# Tuning a minibinder against a methyltransferase DNA-binding domain

A tyrosine stands out from a helix of this target, with both helices of the binder's contact face gathered around its ring. The target is a methylated-DNA-[protein]-cysteine S-methyltransferase DNA-binding domain-containing protein from Actinomycetota, and the binder is a helical protein of 75 residues.

Target sequence: MASEGFFERVYEVVEQIPEGMVATYGQVALLAGRPRSARYVGYALHSNPRPGEIPCHRVVFADGHICEGFAFGGPDAQRELLLGEGVAFKDDMHVDLAACRWPAGL

Starting binder: SEARRRAENAAFVAQYEKDLQGFIDEPELREDFERVLPTLRKWAEEEKSELGKLVLELLDRMEKKYKAAKKKLAQ

Predicted structure:
Amino acid sequence: MASEGFFERVYEVVEQIPEGMVATYGQVALLAGRPRSARYVGYALHSNPRPGEIPCHRVVFADGHICEGFAFGGPDAQRELLLGEGVAFKDDMHVDLAACRWPAGL
Amino acid sequence: SEARRRAENAAFVAQYEKDLQGFIDEPELREDFERVLPTLRKWAEEEKSELGKLVLELLDRMEKKYKAAKKKLAQ
């Protein structure tokens, strides 16, 4: 049995991000065992087979920027999901990481 | 401006090719290539621009590389 592929490890990590918190792509890459593969985290989340169940909307860029190309309704959809979960925003496109960042792996 | 846009497109495509080569070369990523390819192709087709066309051409080349690598592993 080979280990799970990277995408499946990414999804397992993302499923652990609590409601009301966010993680960065680099943080997810680290926790998934490939700390230098943040770009491949992006590919995994874009291909998410179970949106909503795997809360890919909780993943943001290192500066808190939400994803302009968010696959499941664009940045407006990602922002509405995060606001509904109580995530604080600094502006329309940036979450307040200091307030809401998931501390795992830090 | 047209020259700038062309250069920006070329840089985007070059980074994309590097990423896609990683899917082919690295065992942990290789099995994910088949999942990601149709998603990227759909995006590129909906991108009604020169960039979208360049990406579709890239995807065709990388799919050929992937199939050749997969066939070699099956021997």
């Amino acid at each position: 049995m080979a280990s799970e592929g990277f995408f499946e490890r990414v999804y397992e990590v993302v499923e652990q991000i609590p409601e009301g918190m966010v993680a960065t792509y680099g943080q997810v890459a680290l926790l998934a065992g490939r700390p230098r593969s943040a770009r491949y985290v992006g590919y995994a989340l874009h291909s998410n087979p179970r949106p909503g169940e795997i809360p890919c909307h909780r993943v943001v860029f290192a500066d808190g920027h939400i994803c302009e190309g968010f696959a499941f309704g664009g940045p407006d959809a990602q922002r509405e999901l995060l606001l509904g979960e109580g995530v604080a925003f600094k502006d329309d496109m940036h979450v307040d990481l200091a307030a809401c960042r998931w501390p795992a792996g830090l | 401006s047209e020259a700038r846009r062309r250069a920006e497109n070329a840089a985007f495509v070059a980074q994309y090719e590097k990423d896609l080569q990683g899917f082919i070369d690295e065992p942990e990523l290789r099995e994910d290539f088949e999942r990601v390819l149709p998603t990227l192709r759909k995006w590129a087709e909906e991108e009604k621009s020169e960039l979208g066309k360049l990406v579709l051409e890239l995807l065709d080349r990388m799919e050929k590389k992937y199939k050749a690598a997969k066939k070699k592993l099956a021997q």

All structures here are models, and every verdict on binding is computed from them rather than measured.

That tyrosine, the target's Y43, shares an aromatic patch with F6, F7 and Y40, bordered by R9, R34 and R39. Substitutions are always in the binder, and each mutant is compared with the baseline, the best design so far.

## E26K/V36S

The binder's loop residue E26 forms a salt bridge with target R34, while V36, in helix 2, rests against target Y43. This mutant is expected to be a far weaker binder. It has no reliable bound model. Lysine may repel the arginine, and serine offers the ring little nonpolar surface, so either could be responsible.

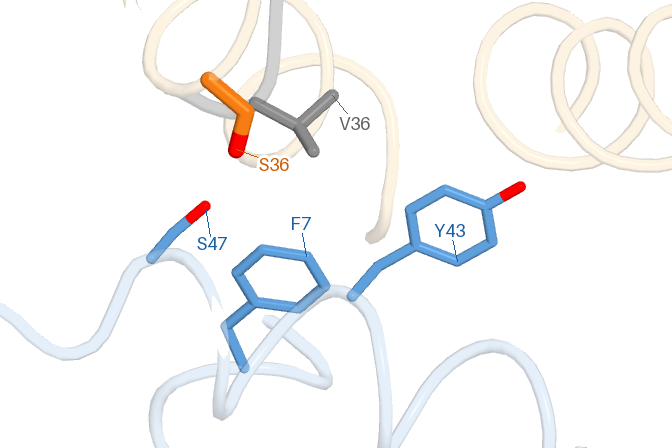
V36S laid onto the earlier design's pose near target F7, Y43 and S47, with the old side chain gray, the new one orange and target residues blue. Dashes in these pictures mark polar contacts in a single prediction; some don't hold up in repeat predictions, and the text doesn't count them.

## F23W/E26G

F23, in helix 1, nestles among target F7, Y40 and Y43, and E26 pairs with target R34. Predicted binding is sharply reduced, and the binder's placement becomes uncertain. Tryptophan may crowd the aromatic patch, while glycine gives up the charge and loosens the loop.

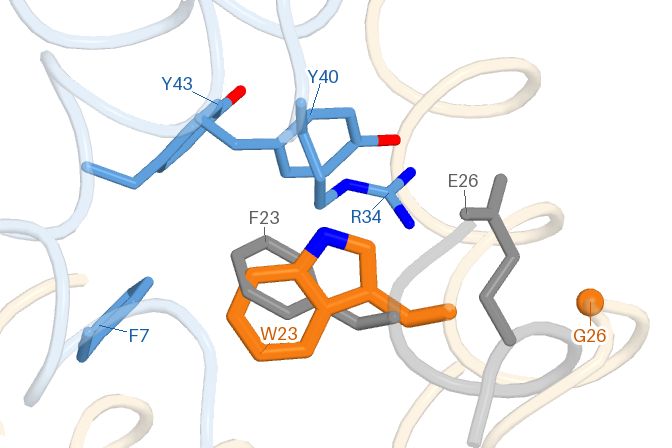
F23W/E26G overlaid on the earlier pose, with target F7, R34, Y40 and Y43.

## D19N/E26N

D19, in helix 1, forms a salt bridge with target R39, hydrogen-bonds to Y40 through a backbone contact, and both touches and hydrogen-bonds to Y43. E26 supplies the bridge to target R34. Turning both into asparagine is predicted to destabilize the complex severely, leaving no dependable pose. Amides can still hydrogen-bond, which suggests that charge matters at one or both positions.

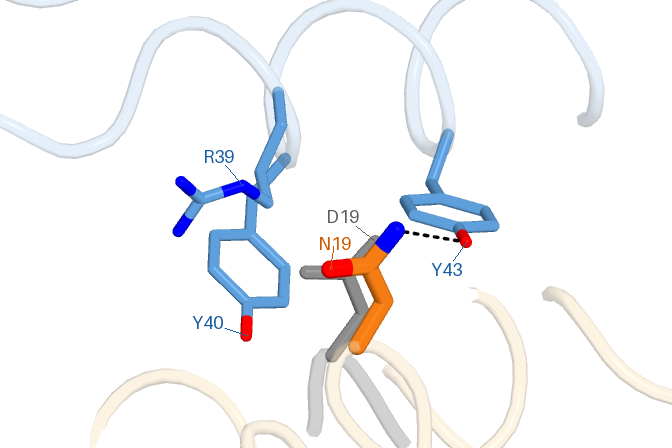
D19N beside target R39, Y40 and Y43.

## L29F/D32M

In helix 2, L29 lies against target F6, R34 and Y40. D32 touches target F7 and hydrogen-bonds to its backbone. The pair of substitutions is computed to be highly unfavorable, with no trustworthy docking. Both add bulk, and the space may be too tight for it.

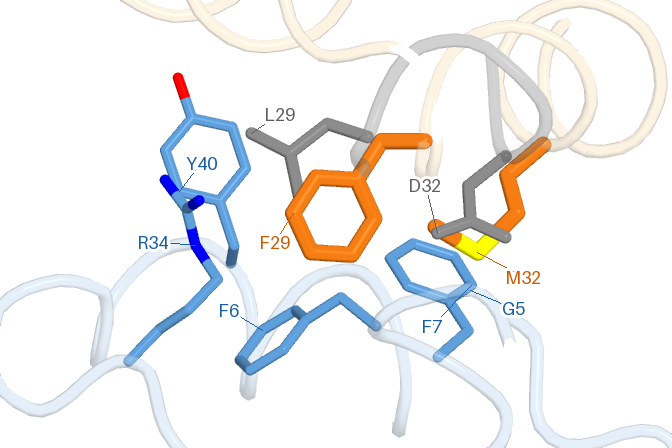
L29F/D32M superimposed on the earlier pose, near target F6, F7, R34 and Y40.

## F23Y/E26Q

These conservative substitutions alter the ring that meets target F7, Y40 and Y43 and the acid that meets R34. They are expected to reduce affinity greatly, and the model cannot settle on a binding mode. Tyrosine may bury a hydroxyl without a partner, while glutamine keeps glutamate's shape but loses its charge.

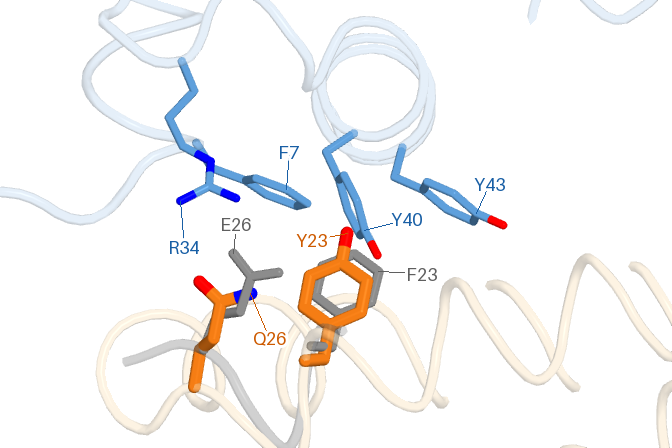
F23Y/E26Q placed on the earlier pose, with target F7, R34, Y40 and Y43.

## R35Q/K53R

R35, in helix 2, contacts target F7 and S47 and forms a salt bridge with E8. K53, in helix 3, has no lasting target contact. The mutant is predicted to stabilize the complex substantially and becomes the baseline.

Q35 gives up the salt bridge, stays against F7 and gains a hydrogen bond to target Y11. R53 remains off the interface. A shorter, neutral side chain may suit this arginine-rich surface better, although the two substitutions are not tested separately.

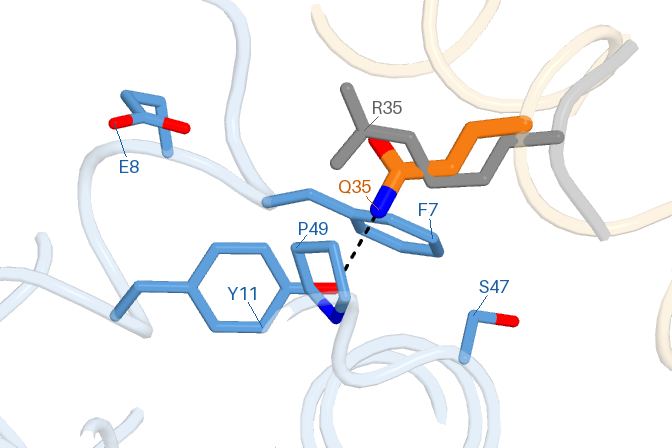
R35Q among target F7, E8, Y11, S47 and P49.

## E26D/T39S

E26 still pairs with target R34, and the binder's T39, in helix 2, leans on target H46. Predicted binding is improved, so both substitutions are carried forward.

D26 preserves the salt bridge with a shorter side chain, and S39 hydrogen-bonds to H46. Losing threonine's methyl may free the hydroxyl to reach the histidine, but either change could account for the gain.

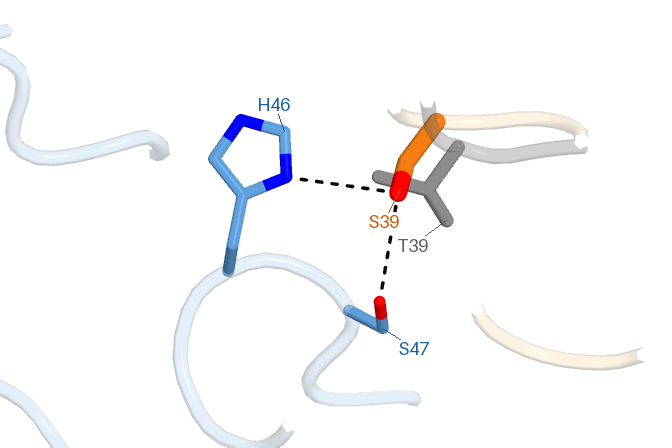
T39S next to target H46 and S47.

## L29Q/V36N

L29 contacts target F6, R34 and Y40, and V36 now touches both F7 and Y43 of the target. A much weaker binder is expected, with no credible bound arrangement. Polar amides probably pay a price for shedding water against these rings.

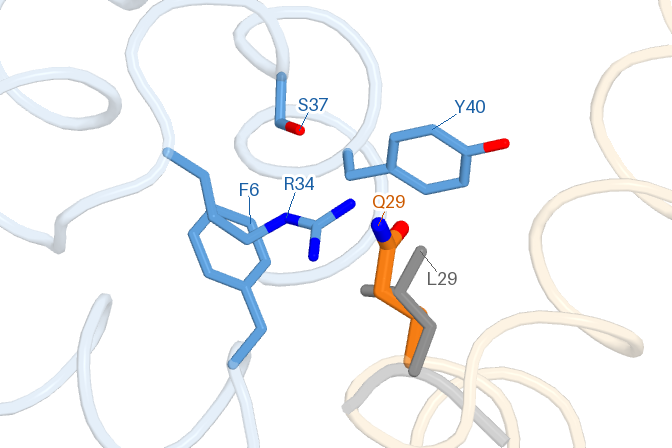
L29Q laid onto the earlier pose, near target F6, R34, S37 and Y40.

## Y16V/D26G

Y16, in helix 1, rests on target Y43, and D26 holds the bridge to target R34. The combination is computed to be strongly unfavorable, and its pose is unresolved. Valine has less reach than tyrosine, and glycine again removes the loop's acid. Either loss might explain the result.

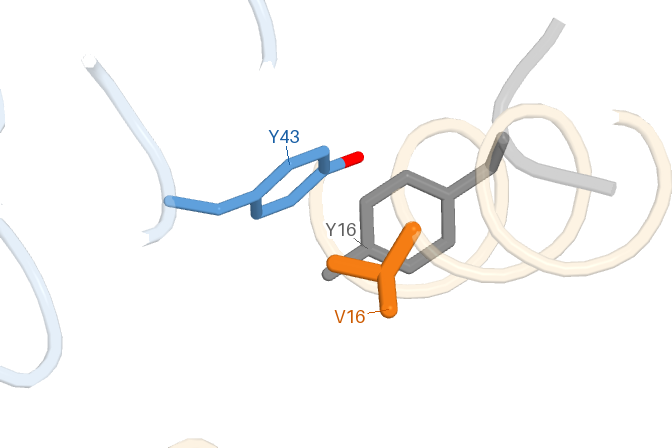
Y16V beside target Y43.

## Y16I/F23M

Both original rings contact target Y43, and F23 also meets F7 and Y40. Replacing them is expected to enhance affinity, and this mutant becomes the baseline.

I16 only grazes Y43, while M23 keeps the contacts with F7 and Y40. Elsewhere, the binder's Q35 settles against target S47, its S39 hydrogen-bonds to the backbone of target H46, and its W43 reaches that same histidine. Binder E28 loses a backbone hydrogen bond with target F6.

Trimming the rings may let helix 2 seat differently. The result also suggests that position 16 needs no ring, casting more suspicion on D26G in the previous mutant.

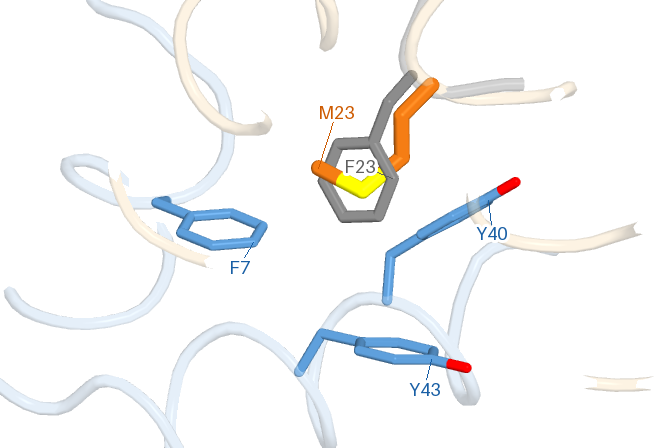
F23M amid target F7, Y40 and Y43.

## E57A/R61K

Both residues belong to helix 3 and make no persistent contact with the target. Predicted binding is essentially unchanged, and the baseline stays. The replacements also lie clear of the interface, which probably explains the tolerance.

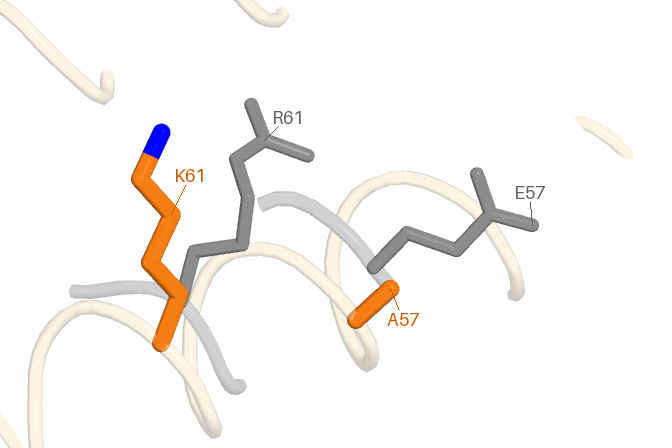
E57A/R61K, with no target residue near enough to be drawn.

## D32G/E47S

D32 touches target F7 and hydrogen-bonds to its backbone, while the binder's E47, in helix 2, has no regular target partner. The mutant is computed to be about neutral and is not kept.

G32 hardly reaches F7, and the new serine stays uninvolved. Binder M23 shifts from target F7 to Y43, and E28 regains its backbone bond with target F6. The binder's Q35 and W43 lose their packing against target S47 and H46, respectively. These gains and losses may roughly cancel.

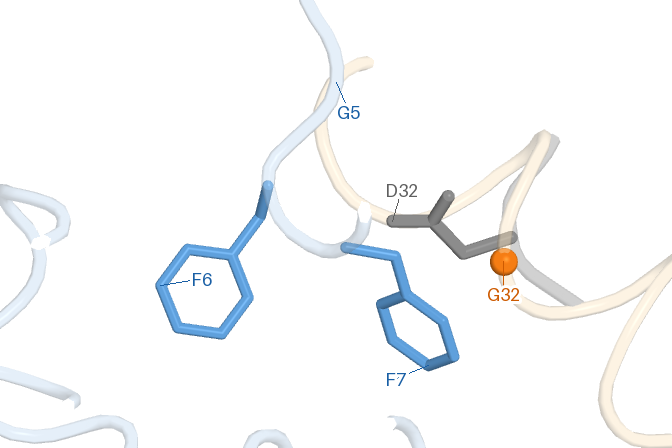
D32G near target G5, F6 and F7.

## E45K/K64A

Neither E45 in helix 2 nor K64 in helix 3 consistently meets the target. Affinity is expected to stay about the same, so the baseline stands. The new residues also lack steady contacts, suggesting that even a charge reversal matters little here.

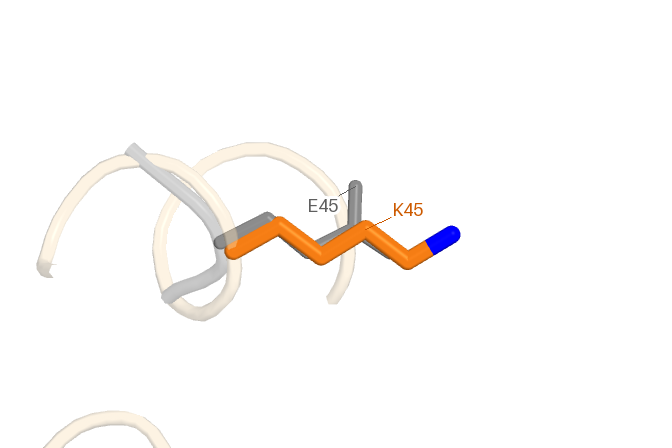
E45K, with no target residue close enough to show.

## D19G/S39A

D19 engages target R39, Y40 and Y43, while the binder's S39 hydrogen-bonds to target H46 and touches S47. These substitutions are predicted to destabilize the complex greatly, and no convincing pose emerges. Polar groups vanish at both ends of the interface, and glycine may also weaken helix 1.

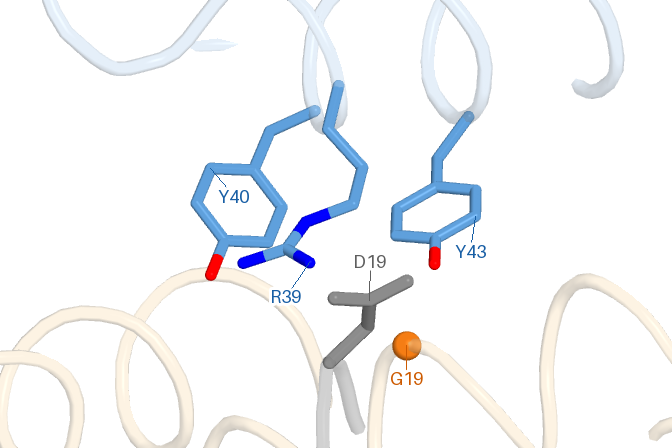
D19G beside target R39, Y40 and Y43.

## D32G/K48G

The contact between D32 and target F7 is probed again, this time alongside K48, a loop residue with no steady target partner. Predicted binding shows no real change, and the baseline is retained.

G32 only brushes F7, and G48 stays off the interface. Again M23 trades target F7 for Y43, E28 recovers its bond with target F6, and Q35 loses its packing with target S47. The repeat suggests that the aspartate is dispensable when neighbors can adjust.

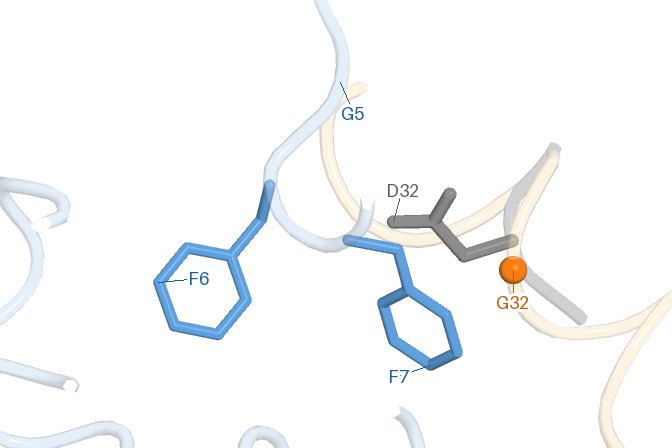
D32G alongside target G5, F6 and F7.

## Q15E/V36A

Q15, in helix 1, lies along target R39, and V36 touches target F7 and Y43. This mutant is expected to be a weaker binder and is set aside.

E15 gains a salt bridge with R39, but A36 retains only F7. Binder Q35 moves from target S47 toward F7, and S39 swaps its bond to the backbone of target H46 for one to S47. The new charge pair may not repay the lost packing against Y43.

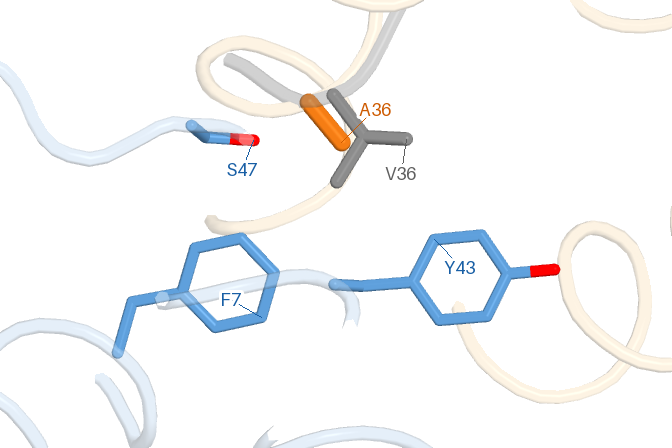
V36A near target F7, Y43 and S47.

## M23L/D32E

M23 contacts target F7 and Y40, and D32 sits against the same F7, bonded to its backbone. Predicted binding is drastically reduced, with no well-defined complex. Branched leucine may fit less well than flexible methionine. Alternatively, glutamate may be too long, in keeping with the earlier result for the mutant carrying D32M.

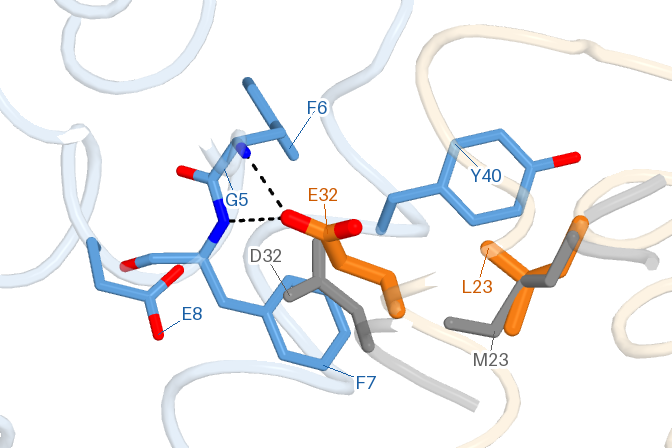
M23L/D32E with target G5, F6, F7, E8 and Y40.

## What this target wants

The best design carries Y16I/F23M/E26D/R35Q/T39S/K53R. It has a confidently modeled interface and is expected to be a far stronger binder than the starting design.

Final binder: SEARRRAENAAFVAQIEKDLQGMIDDPELREDFEQVLPSLRKWAEEEKSELGRLVLELLDRMEKKYKAAKKKLAQ

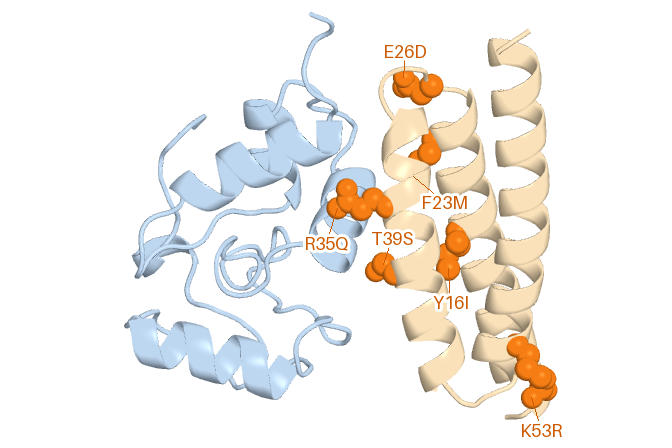
The final complex, with the target pale blue, the binder pale orange and side chains that differ from the start as orange spheres.

The predictions favor acids facing the target's arginines: binder D19 at R39, D26 at R34, and E28 at R9 and R34. Every mutant lacking the acid at 19 or 26 fares far worse, though each carries a second substitution, and E28 is never varied.

Against the target's aromatic patch, they favor medium-sized nonpolar side chains: M23, L29 and V36. Mutants with tryptophan, tyrosine or leucine at 23, phenylalanine or glutamine at 29, or a polar or smaller residue at 36 all lose predicted affinity. Binder position 32 accepts aspartate or glycine, while longer side chains look best avoided.

Toward target Y11, H46 and S47, the predictions favor neutral hydrogen-bonding residues, the binder's Q35 and S39, with its W43 resting on the histidine. Because substitutions come in pairs, these preferences remain inferences about individual positions.